Our target is PCP, from Streptomyces: MDTSTSTGDQELRAQVRDAVAQLLGTAPGEIPDDANLILLGLGSLEVMRLSSRWRRGGFPVDFDSLLSDPTVTGFSRALAEAKARSETTGGAA

We start from this antibody Fv, each chain numbered sequentially: VH: EVQLVQSGAEVKKPGESLRISCKGSGYNFNYHFIEWVRQMPGKGLEWMGDINIYSGETTYSPSFQGHVTISADKSISTAYLQWSSLKASDTAMYYCARGMKGRRWIFAYWGQGTLVTVSS VL: DIVMTQTPLSLPVTPGEPASISCKSSQSLYFKYVNVNFVTWYLQKPGQSPQLLIYWASNRFSGVPDRFSGSGSGTDFTLKISRVEAEDVGVYYCQNILTPPFTFGQGTKLEIK

Here is the predicted structure of the unmutated complex.
Amino acid sequence: MDTSTSTGDQELRAQVRDAVAQLLGTAPGEIPDDANLILLGLGSLEVMRLSSRWRRGGFPVDFDSLLSDPTVTGFSRALAEAKARSETTGGAA
Amino acid sequence: EVQLVQSGAEVKKPGESLRISCKGSGYNFNYHFIEWVRQMPGKGLEWMGDINIYSGETTYSPSFQGHVTISADKSISTAYLQWSSLKASDTAMYYCARGMKGRRWIFAYWGQGTLVTVSS
Amino acid sequence: DIVMTQTPLSLPVTPGEPASISCKSSQSLYFKYVNVNFVTWYLQKPGQSPQLLIYWASNRFSGVPDRFSGSGSGTDFTLKISRVEAEDVGVYYCQNILTPPFTFGQGTKLEIK
Repeated sequence: MDTSTSTGDQELRAQVRDAVAQLLGTAPGEIPDDANLILLGLGSLEVMRLSSRWRRGGFPVDFDSLLSDPTVTGFSRALAEAKARSETTGGAA
Repeated sequence: EVQLVQSGAEVKKPGESLRISCKGSGYNFNYHFIEWVRQMPGKGLEWMGDINIYSGETTYSPSFQGHVTISADKSISTAYLQWSSLKASDTAMYYCARGMKGRRWIFAYWGQGTLVTVSS
Repeated sequence: DIVMTQTPLSLPVTPGEPASISCKSSQSLYFKYVNVNFVTWYLQKPGQSPQLLIYWASNRFSGVPDRFSGSGSGTDFTLKISRVEAEDVGVYYCQNILTPPFTFGQGTKLEIK
């Protein structure tokens, strides 16, 4: 099933923002979309927890892809791309 | 002005319980971590662990895991450090700290310390 | 655990002279994804709580005089005071802030001789 949508991308961004805010212990609205989350205090353990949570939720992201652009925007893109790959791979299986 | 105000000095005997406190003001307490740091007499600083006030999740240094409990009460902007059974080796100064806004691991704000003396 | 080793442990200095404190970590504190060395420096003046001086190896915290500077990368870090003043007396600590446990160095006691 092909699930490309801008609405779906906005839902992913909200999910990312909420998850990161909880881990950082800050309000979601205080995290700029392009701020580097590692510099804000999101450690490698937290990123591993996020990747595991998202994989269980059907988004097969990996640790290195999240760290390549560790921002709300970057994580959201990684989730959207992972979901798209999963649906393409699942179709090919 | 961000302030962390700790409870007063304590004199205890081995085997007694104790809870010390750290009250935050001048910021939204619920959206920060509180860190705990031990300093034994004449010694350096030791990170003990922290608490994410929003979620209640704690992380402990392996040296302190199982020996202390970190907790908080959001309704009164207060974090706690607690022992169920004190030892003489728990005699130390205990500091709470908070990170810089947006850089939580950079401890910019410190409480005044709570001296805990455990002696028979 | 990352071990932070400071040298010297005691540093007597003549007022007006420079001082240099070394901090070595047992593992690299450089995180390539953000190009940052995750080490922080604190000063604890006699009878006071620690105070933040330098973060991310070289960034001065607000209000810290520019005679304080930090440098280094990977496993080797240095705090320098270009001209020591009487108010600089105390114990200086480096800290690993890359991964928990966020261990401190043993401290360097700076004294006026």

All structures and binding effects here are predictions, and experiments might show something different.

## Heavy Y54D

Our first candidate is heavy Y54D, in CDR-H2, where tyrosine rests against target Q22. Compared with the template, our best design so far, the replacement computes as negative for binding. No reliable pose emerges, but a short, charged aspartate is probably a poor substitute for a broad ring.

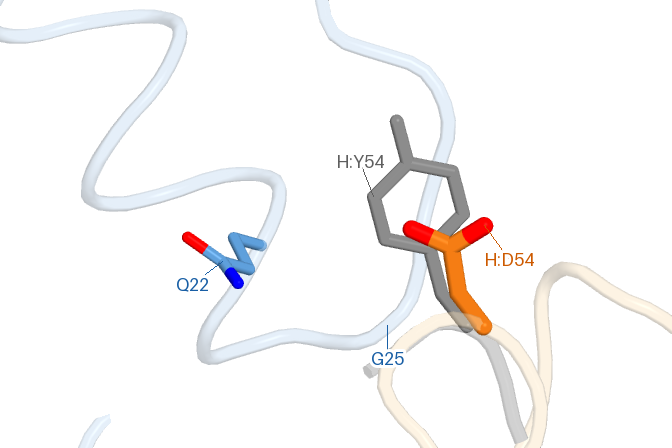
Heavy Y54D beside target Q22 and G25, with the old side chain gray, the new one orange and target residues blue. Only one of the repeated predictions is pictured each time, with dashes for its possible hydrogen bonds; only those that persist from model to model count as bonds in the text.

## Heavy N52G

Nearby, heavy N52G removes an asparagine that hydrogen-bonds to the backbone of target Q22. Swapped into the template, it severely impairs predicted binding. We have no trustworthy pose, though glycine cannot supply that side-chain bond and may also loosen the loop.

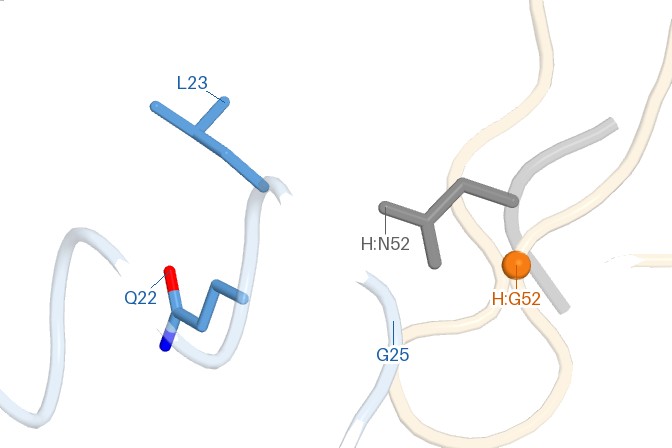
Heavy N52G beside target Q22, L23 and G25.

## Heavy R103W and R104K

Now to CDR-H3, with heavy R103W and R104K. Heavy R103 grazes target L39 and L40, while heavy R104 bonds to the backbone of target L23 and G41 and forms a salt bridge with target E46. This candidate should bind less avidly than the template. Its pose is uncertain. Lysine keeps the charge without arginine's branched hydrogen-bonding group, but the bulky tryptophan could equally be responsible.

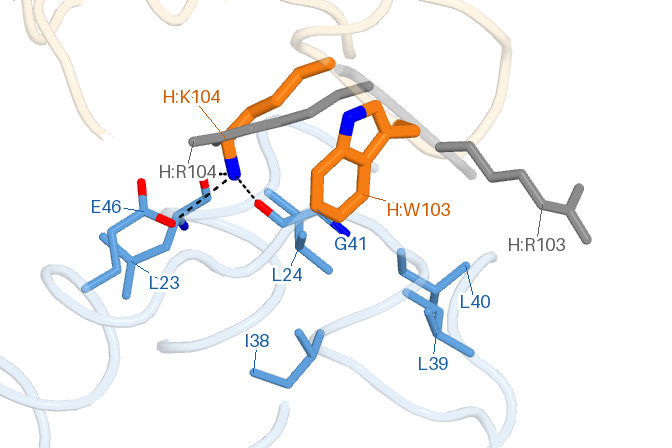
Heavy R103W and R104K near target L23, L39, L40, G41 and E46.

## Heavy W105R

Heavy W105R replaces a tryptophan that lies against target G41 and bonds to its backbone. The model suggests this leaves affinity far higher than before, so it becomes our template. Arginine keeps the bond and adds a salt bridge to target E46, while heavy R104 gains a backbone-to-backbone bond with target L40. Charge pairing and a better-seated loop probably both contribute.

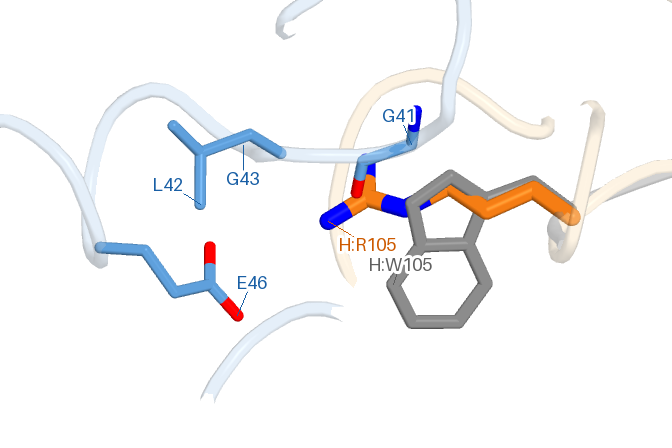
Heavy W105R beside target G41, L42, G43 and E46.

## Heavy F33Y and light V36D

Next we pair heavy F33Y with light V36D, where the old residues touch target L24 and L39, respectively. Against the template, the computed outcome is strongly negative for binding. Tyrosine keeps target L24 and adds a bond to the backbone of target L23, but aspartate finds no stable contact. Putting a charge beside leucine may be the cost, though we cannot separate the replacements.

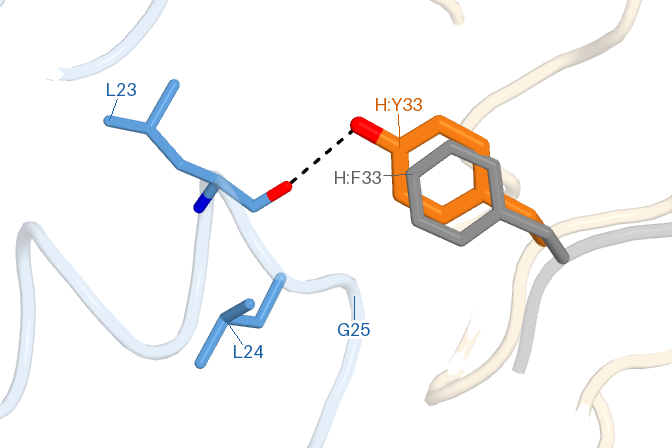
Heavy F33Y beside target L23, L24 and G25.

## Heavy Y31W and N52L

Heavy Y31W enlarges a ring lying on target T26 and A27, and heavy N52L replaces the asparagine bonded to target Q22. Together, they sharply impair modelled binding. No dependable pose results. Leucine, like glycine, cannot make asparagine's bond, although tryptophan might also crowd the site.

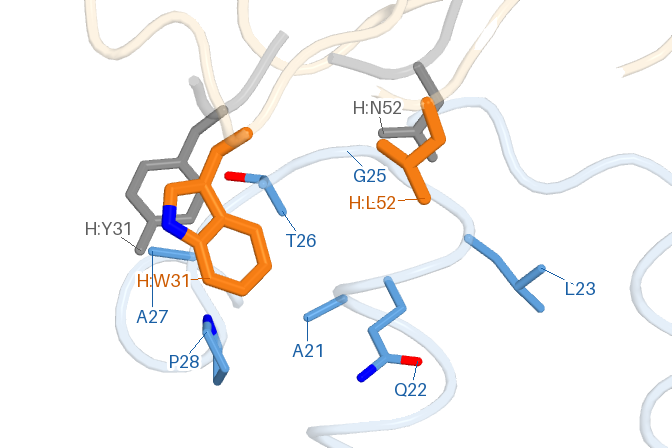
Heavy Y31W and N52L near target Q22, G25, T26 and A27.

## Heavy E57Q and light F38L

Consider heavy E57Q with light F38L. The glutamate forms a salt bridge with target R49, and the phenylalanine brushes target I38. We expect this candidate to bind far less avidly than the template. Without a reliable pose, we can only suspect the lost charge, lost aromatic support for the light-chain loop, or both.

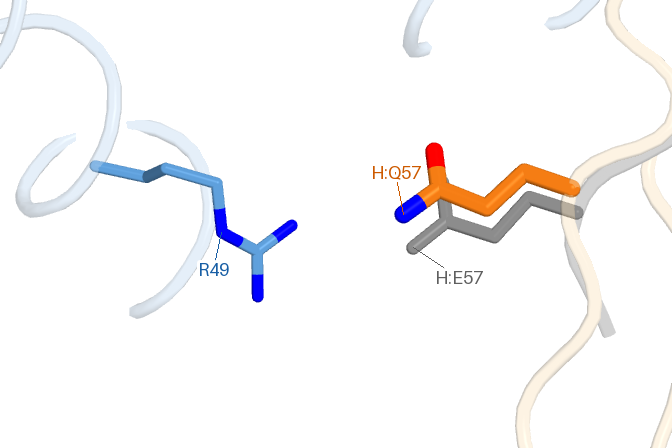
Heavy E57Q beside target R49.

## Heavy Y31P and light Y33G

Heavy Y31P and light Y33G replace two tyrosines. The first touches target T26 and A27; the second bonds to target D64 and leans on target L67. The model puts affinity far lower than before, and the pose is unresolved. Glycine discards both side-chain interactions and proline may distort its loop, so either could matter.

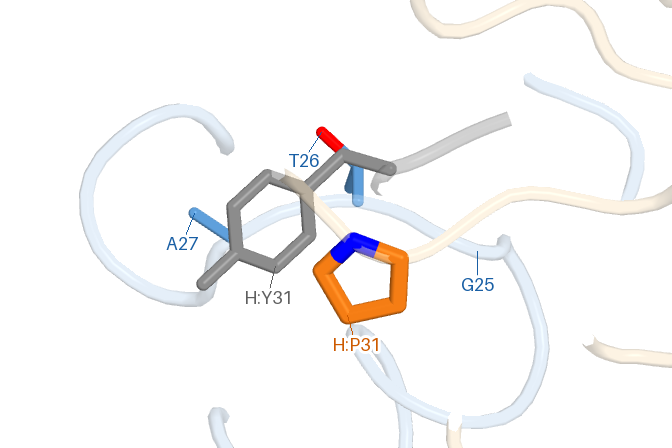
Heavy Y31P beside target G25, T26 and A27.

## Heavy F33K and Y54R

Heavy F33K and Y54R put positive charges where rings touch target L24 and Q22, respectively. The pair computes as negative for binding relative to the template. Arginine gains a salt bridge to target D18 and bonds to the backbone of target A21 and T26. But lysine hardly reaches the target, and heavy R105 loses its bond to target G41. The losses apparently outweigh the gains.

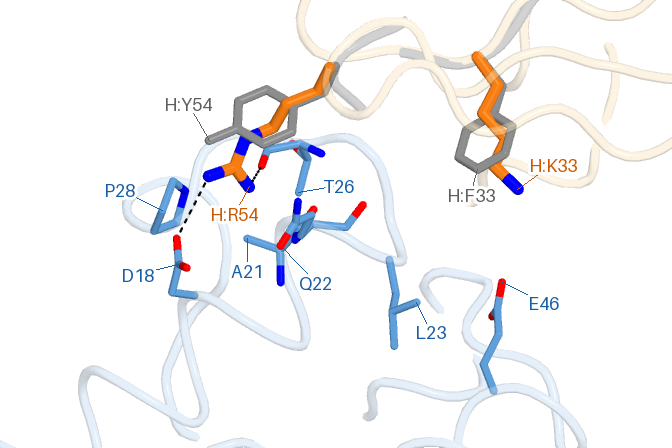
Heavy F33K and Y54R near target D18, A21, Q22, L23, T26 and E46.

## Heavy R103D

Heavy R103D reverses the charge of a residue that only skims target L39 and L40. Placed in the template, it greatly impairs predicted binding. Aspartate remains peripheral, and heavy R105 gains a bond to target I38, but heavy R104 loses its bonds to target L40 and G41. So a residue with little contact may still position its neighbors.

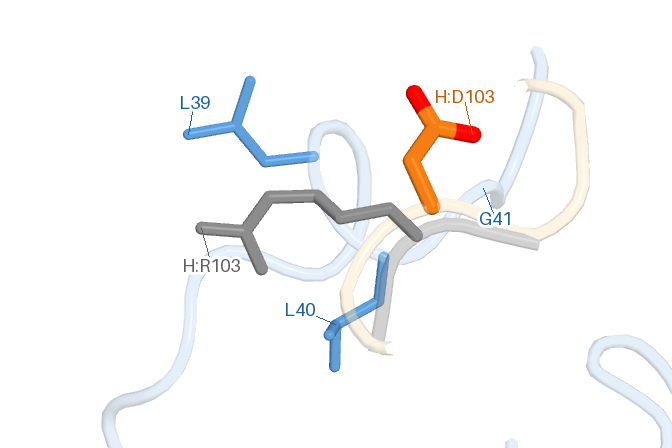
Heavy R103D beside target L39, L40 and G41.

## Heavy Y31H and S55A

Now take heavy Y31H with heavy S55A. The tyrosine sits on target T26 and A27, and the serine grazes target Q22. This candidate should bind more avidly than the template, and we carry both replacements forward. Histidine and alanine touch the same residues as before, so the contacts do not explain the gain.

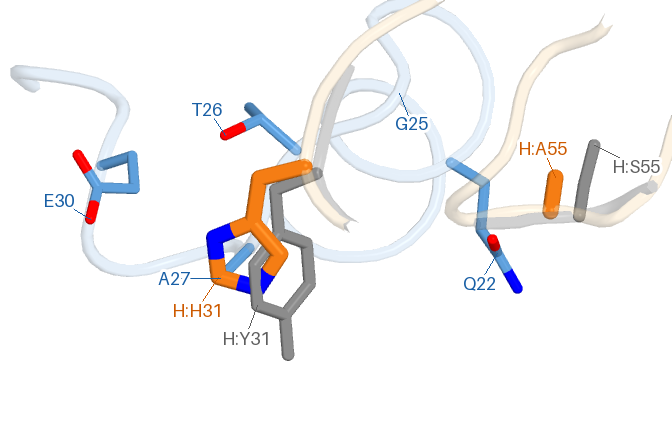
Heavy Y31H and S55A near target Q22, T26, A27 and E30.

## Heavy N52L and light F38Y

Heavy N52L returns with light F38Y, changing the asparagine bonded to target Q22 and the ring brushing target I38. The model suggests much lower affinity and offers no convincing pose. Every candidate lacking heavy N52 has fared badly, which points to its hydrogen bond, although only the glycine replacement isolates that position.

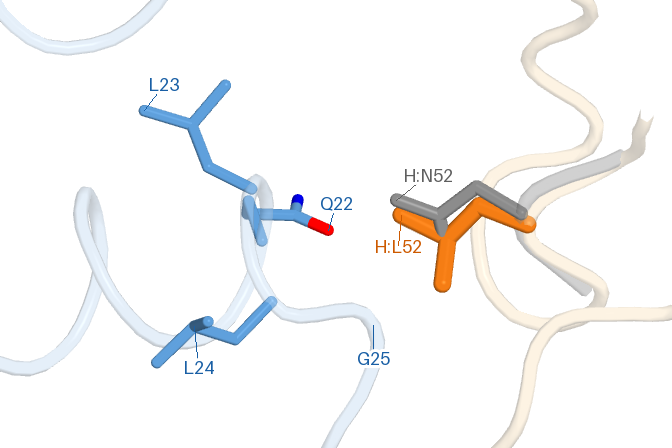
Heavy N52L, laid onto the earlier design's pose, near target Q22, L23, L24 and G25.

## Heavy R104Q

Heavy R104Q replaces an arginine that touches target L24, bonds to the backbone of target L40 and G41, and pairs with target E46. Computed against the template, it is negative for binding. Glutamine holds target L24 and G41 but loses the L40 bond and the salt bridge, and heavy F33 slips off target L24. Arginine's charge and reach probably both help.

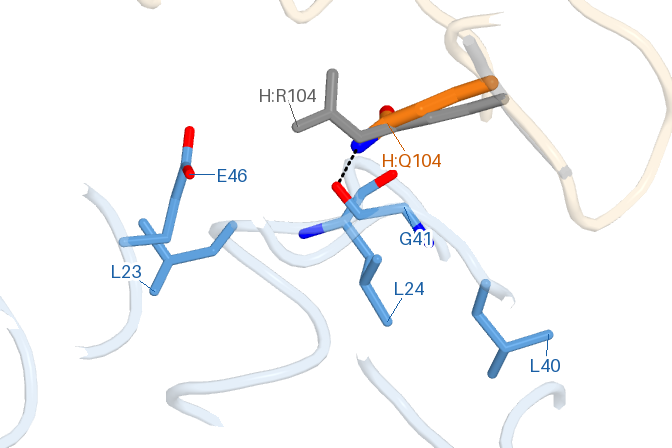
Heavy R104Q near target L24, L40, G41 and E46.

## Light F31Q

Light F31Q, in CDR-L1, replaces a ring nestled against target I38, S44 and L67. Swapped in, it does not appreciably alter predicted binding, and we keep the template. Glutamine only brushes target I38 and S44, while light Y33 picks up target S68, perhaps compensating.

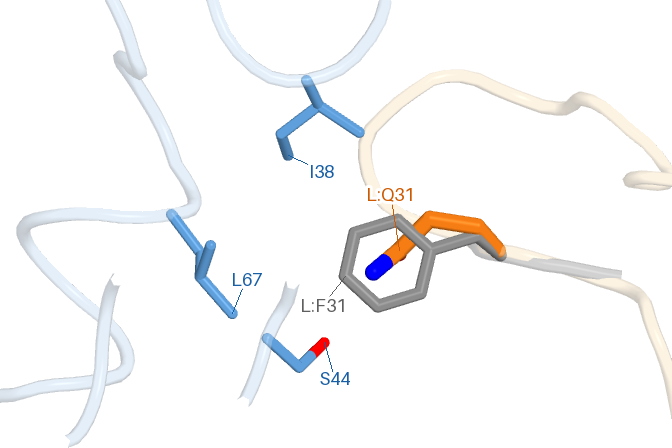
Light F31Q beside target I38, S44 and L67.

## Heavy F33I and Y54H

Next come heavy F33I and Y54H. The phenylalanine touches target L24 and G25, and the tyrosine now spans target Q22 and G25 through A27. This candidate should bind much less avidly than the template. Isoleucine scarcely reaches target L23 and L24, and histidine holds no stable contact. Both smaller side chains probably leave gaps.

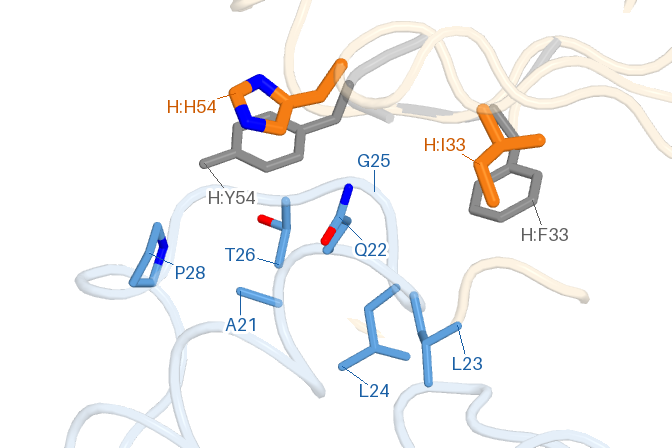
Heavy F33I and Y54H near target Q22, L23, L24, G25 and T26.

## Heavy F33K and G102R

Heavy F33K returns, this time with heavy G102R. The ring lies on target L24 and G25, and the glycine skims target L39 and L40. The model suggests higher affinity than before, and this becomes our template.

Lysine bonds to the backbone of target L23, while arginine stays peripheral. Heavy H31 gains a bond to target T26, heavy K101 pairs with target E30, and heavy R104 shifts from target L24 and G41 toward T26. Since the same lysine appeared in a losing pair, the benefit may lie in this wider rearrangement, and we cannot credit either replacement alone.

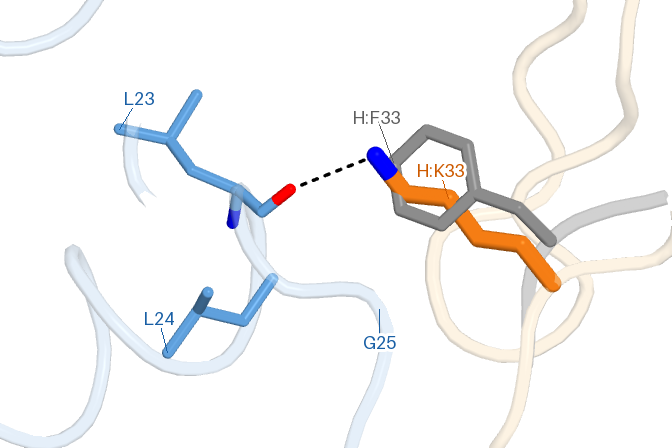
Heavy F33K beside target L23, L24 and G25.

## Light W56E

Light W56E, in CDR-L2, replaces a tryptophan resting on target L39. The computed outcome is about flat for binding, so the template stays. Glutamate makes little contact, but heavy R103 and light V36 close onto that leucine, possibly covering for the ring.

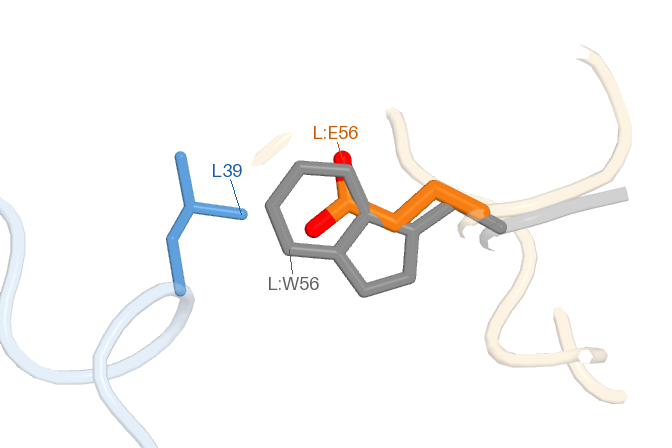
Light W56E beside target L39.

## What the predictions favor

Our best design carries heavy Y31H, F33K, S55A, G102R and W105R. Its interface is confidently modelled, and it is predicted to bind far better than the start.

Here is its sequence: VH: EVQLVQSGAEVKKPGESLRISCKGSGYNFNHHKIEWVRQMPGKGLEWMGDINIYAGETTYSPSFQGHVTISADKSISTAYLQWSSLKASDTAMYYCARGMKRRRRIFAYWGQGTLVTVSS VL: DIVMTQTPLSLPVTPGEPASISCKSSQSLYFKYVNVNFVTWYLQKPGQSPQLLIYWASNRFSGVPDRFSGSGSGTDFTLKISRVEAEDVGVYYCQNILTPPFTFGQGTKLEIK

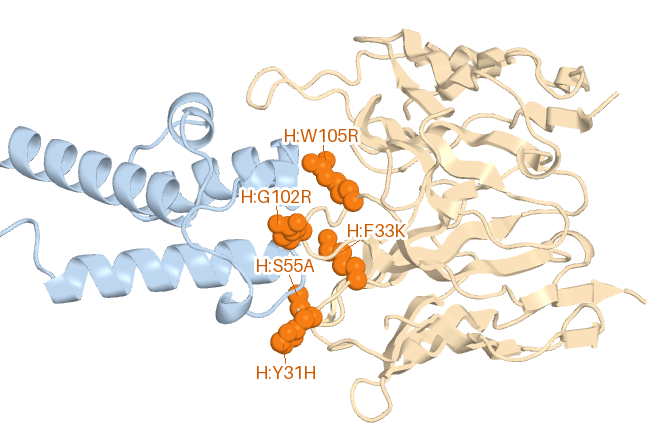
The whole final complex, with the target pale blue, the binder pale orange and side chains that differ from the start as orange spheres.

So what does this target want? The predictions favor hydrogen bonds to its exposed backbone. Along target Q22 to A27, that means asparagine at heavy 52, supported by tyrosine packing at heavy 54. Histidine at heavy 31 and lysine at heavy 33 are favored alongside their respective partners, heavy A55 and R102.

Around target I38 to G41, they favor an arginine-rich CDR-H3. Arginine at heavy 105 gives the clearest single gain, and in the final complex it bonds to the backbone of target I38 and G41. The arginines at heavy 103 and 104 are worth keeping too.

The light chain covers target I38, L39 and L67 with hydrophobic side chains, though light F31 and W56 each tolerate a polar replacement. Paired replacements argue more tentatively for keeping light Y33, light V36 and heavy E57. Above all, the predictions advise against losing heavy N52, neutralizing heavy R104, or putting aspartate at heavy 54 or 103.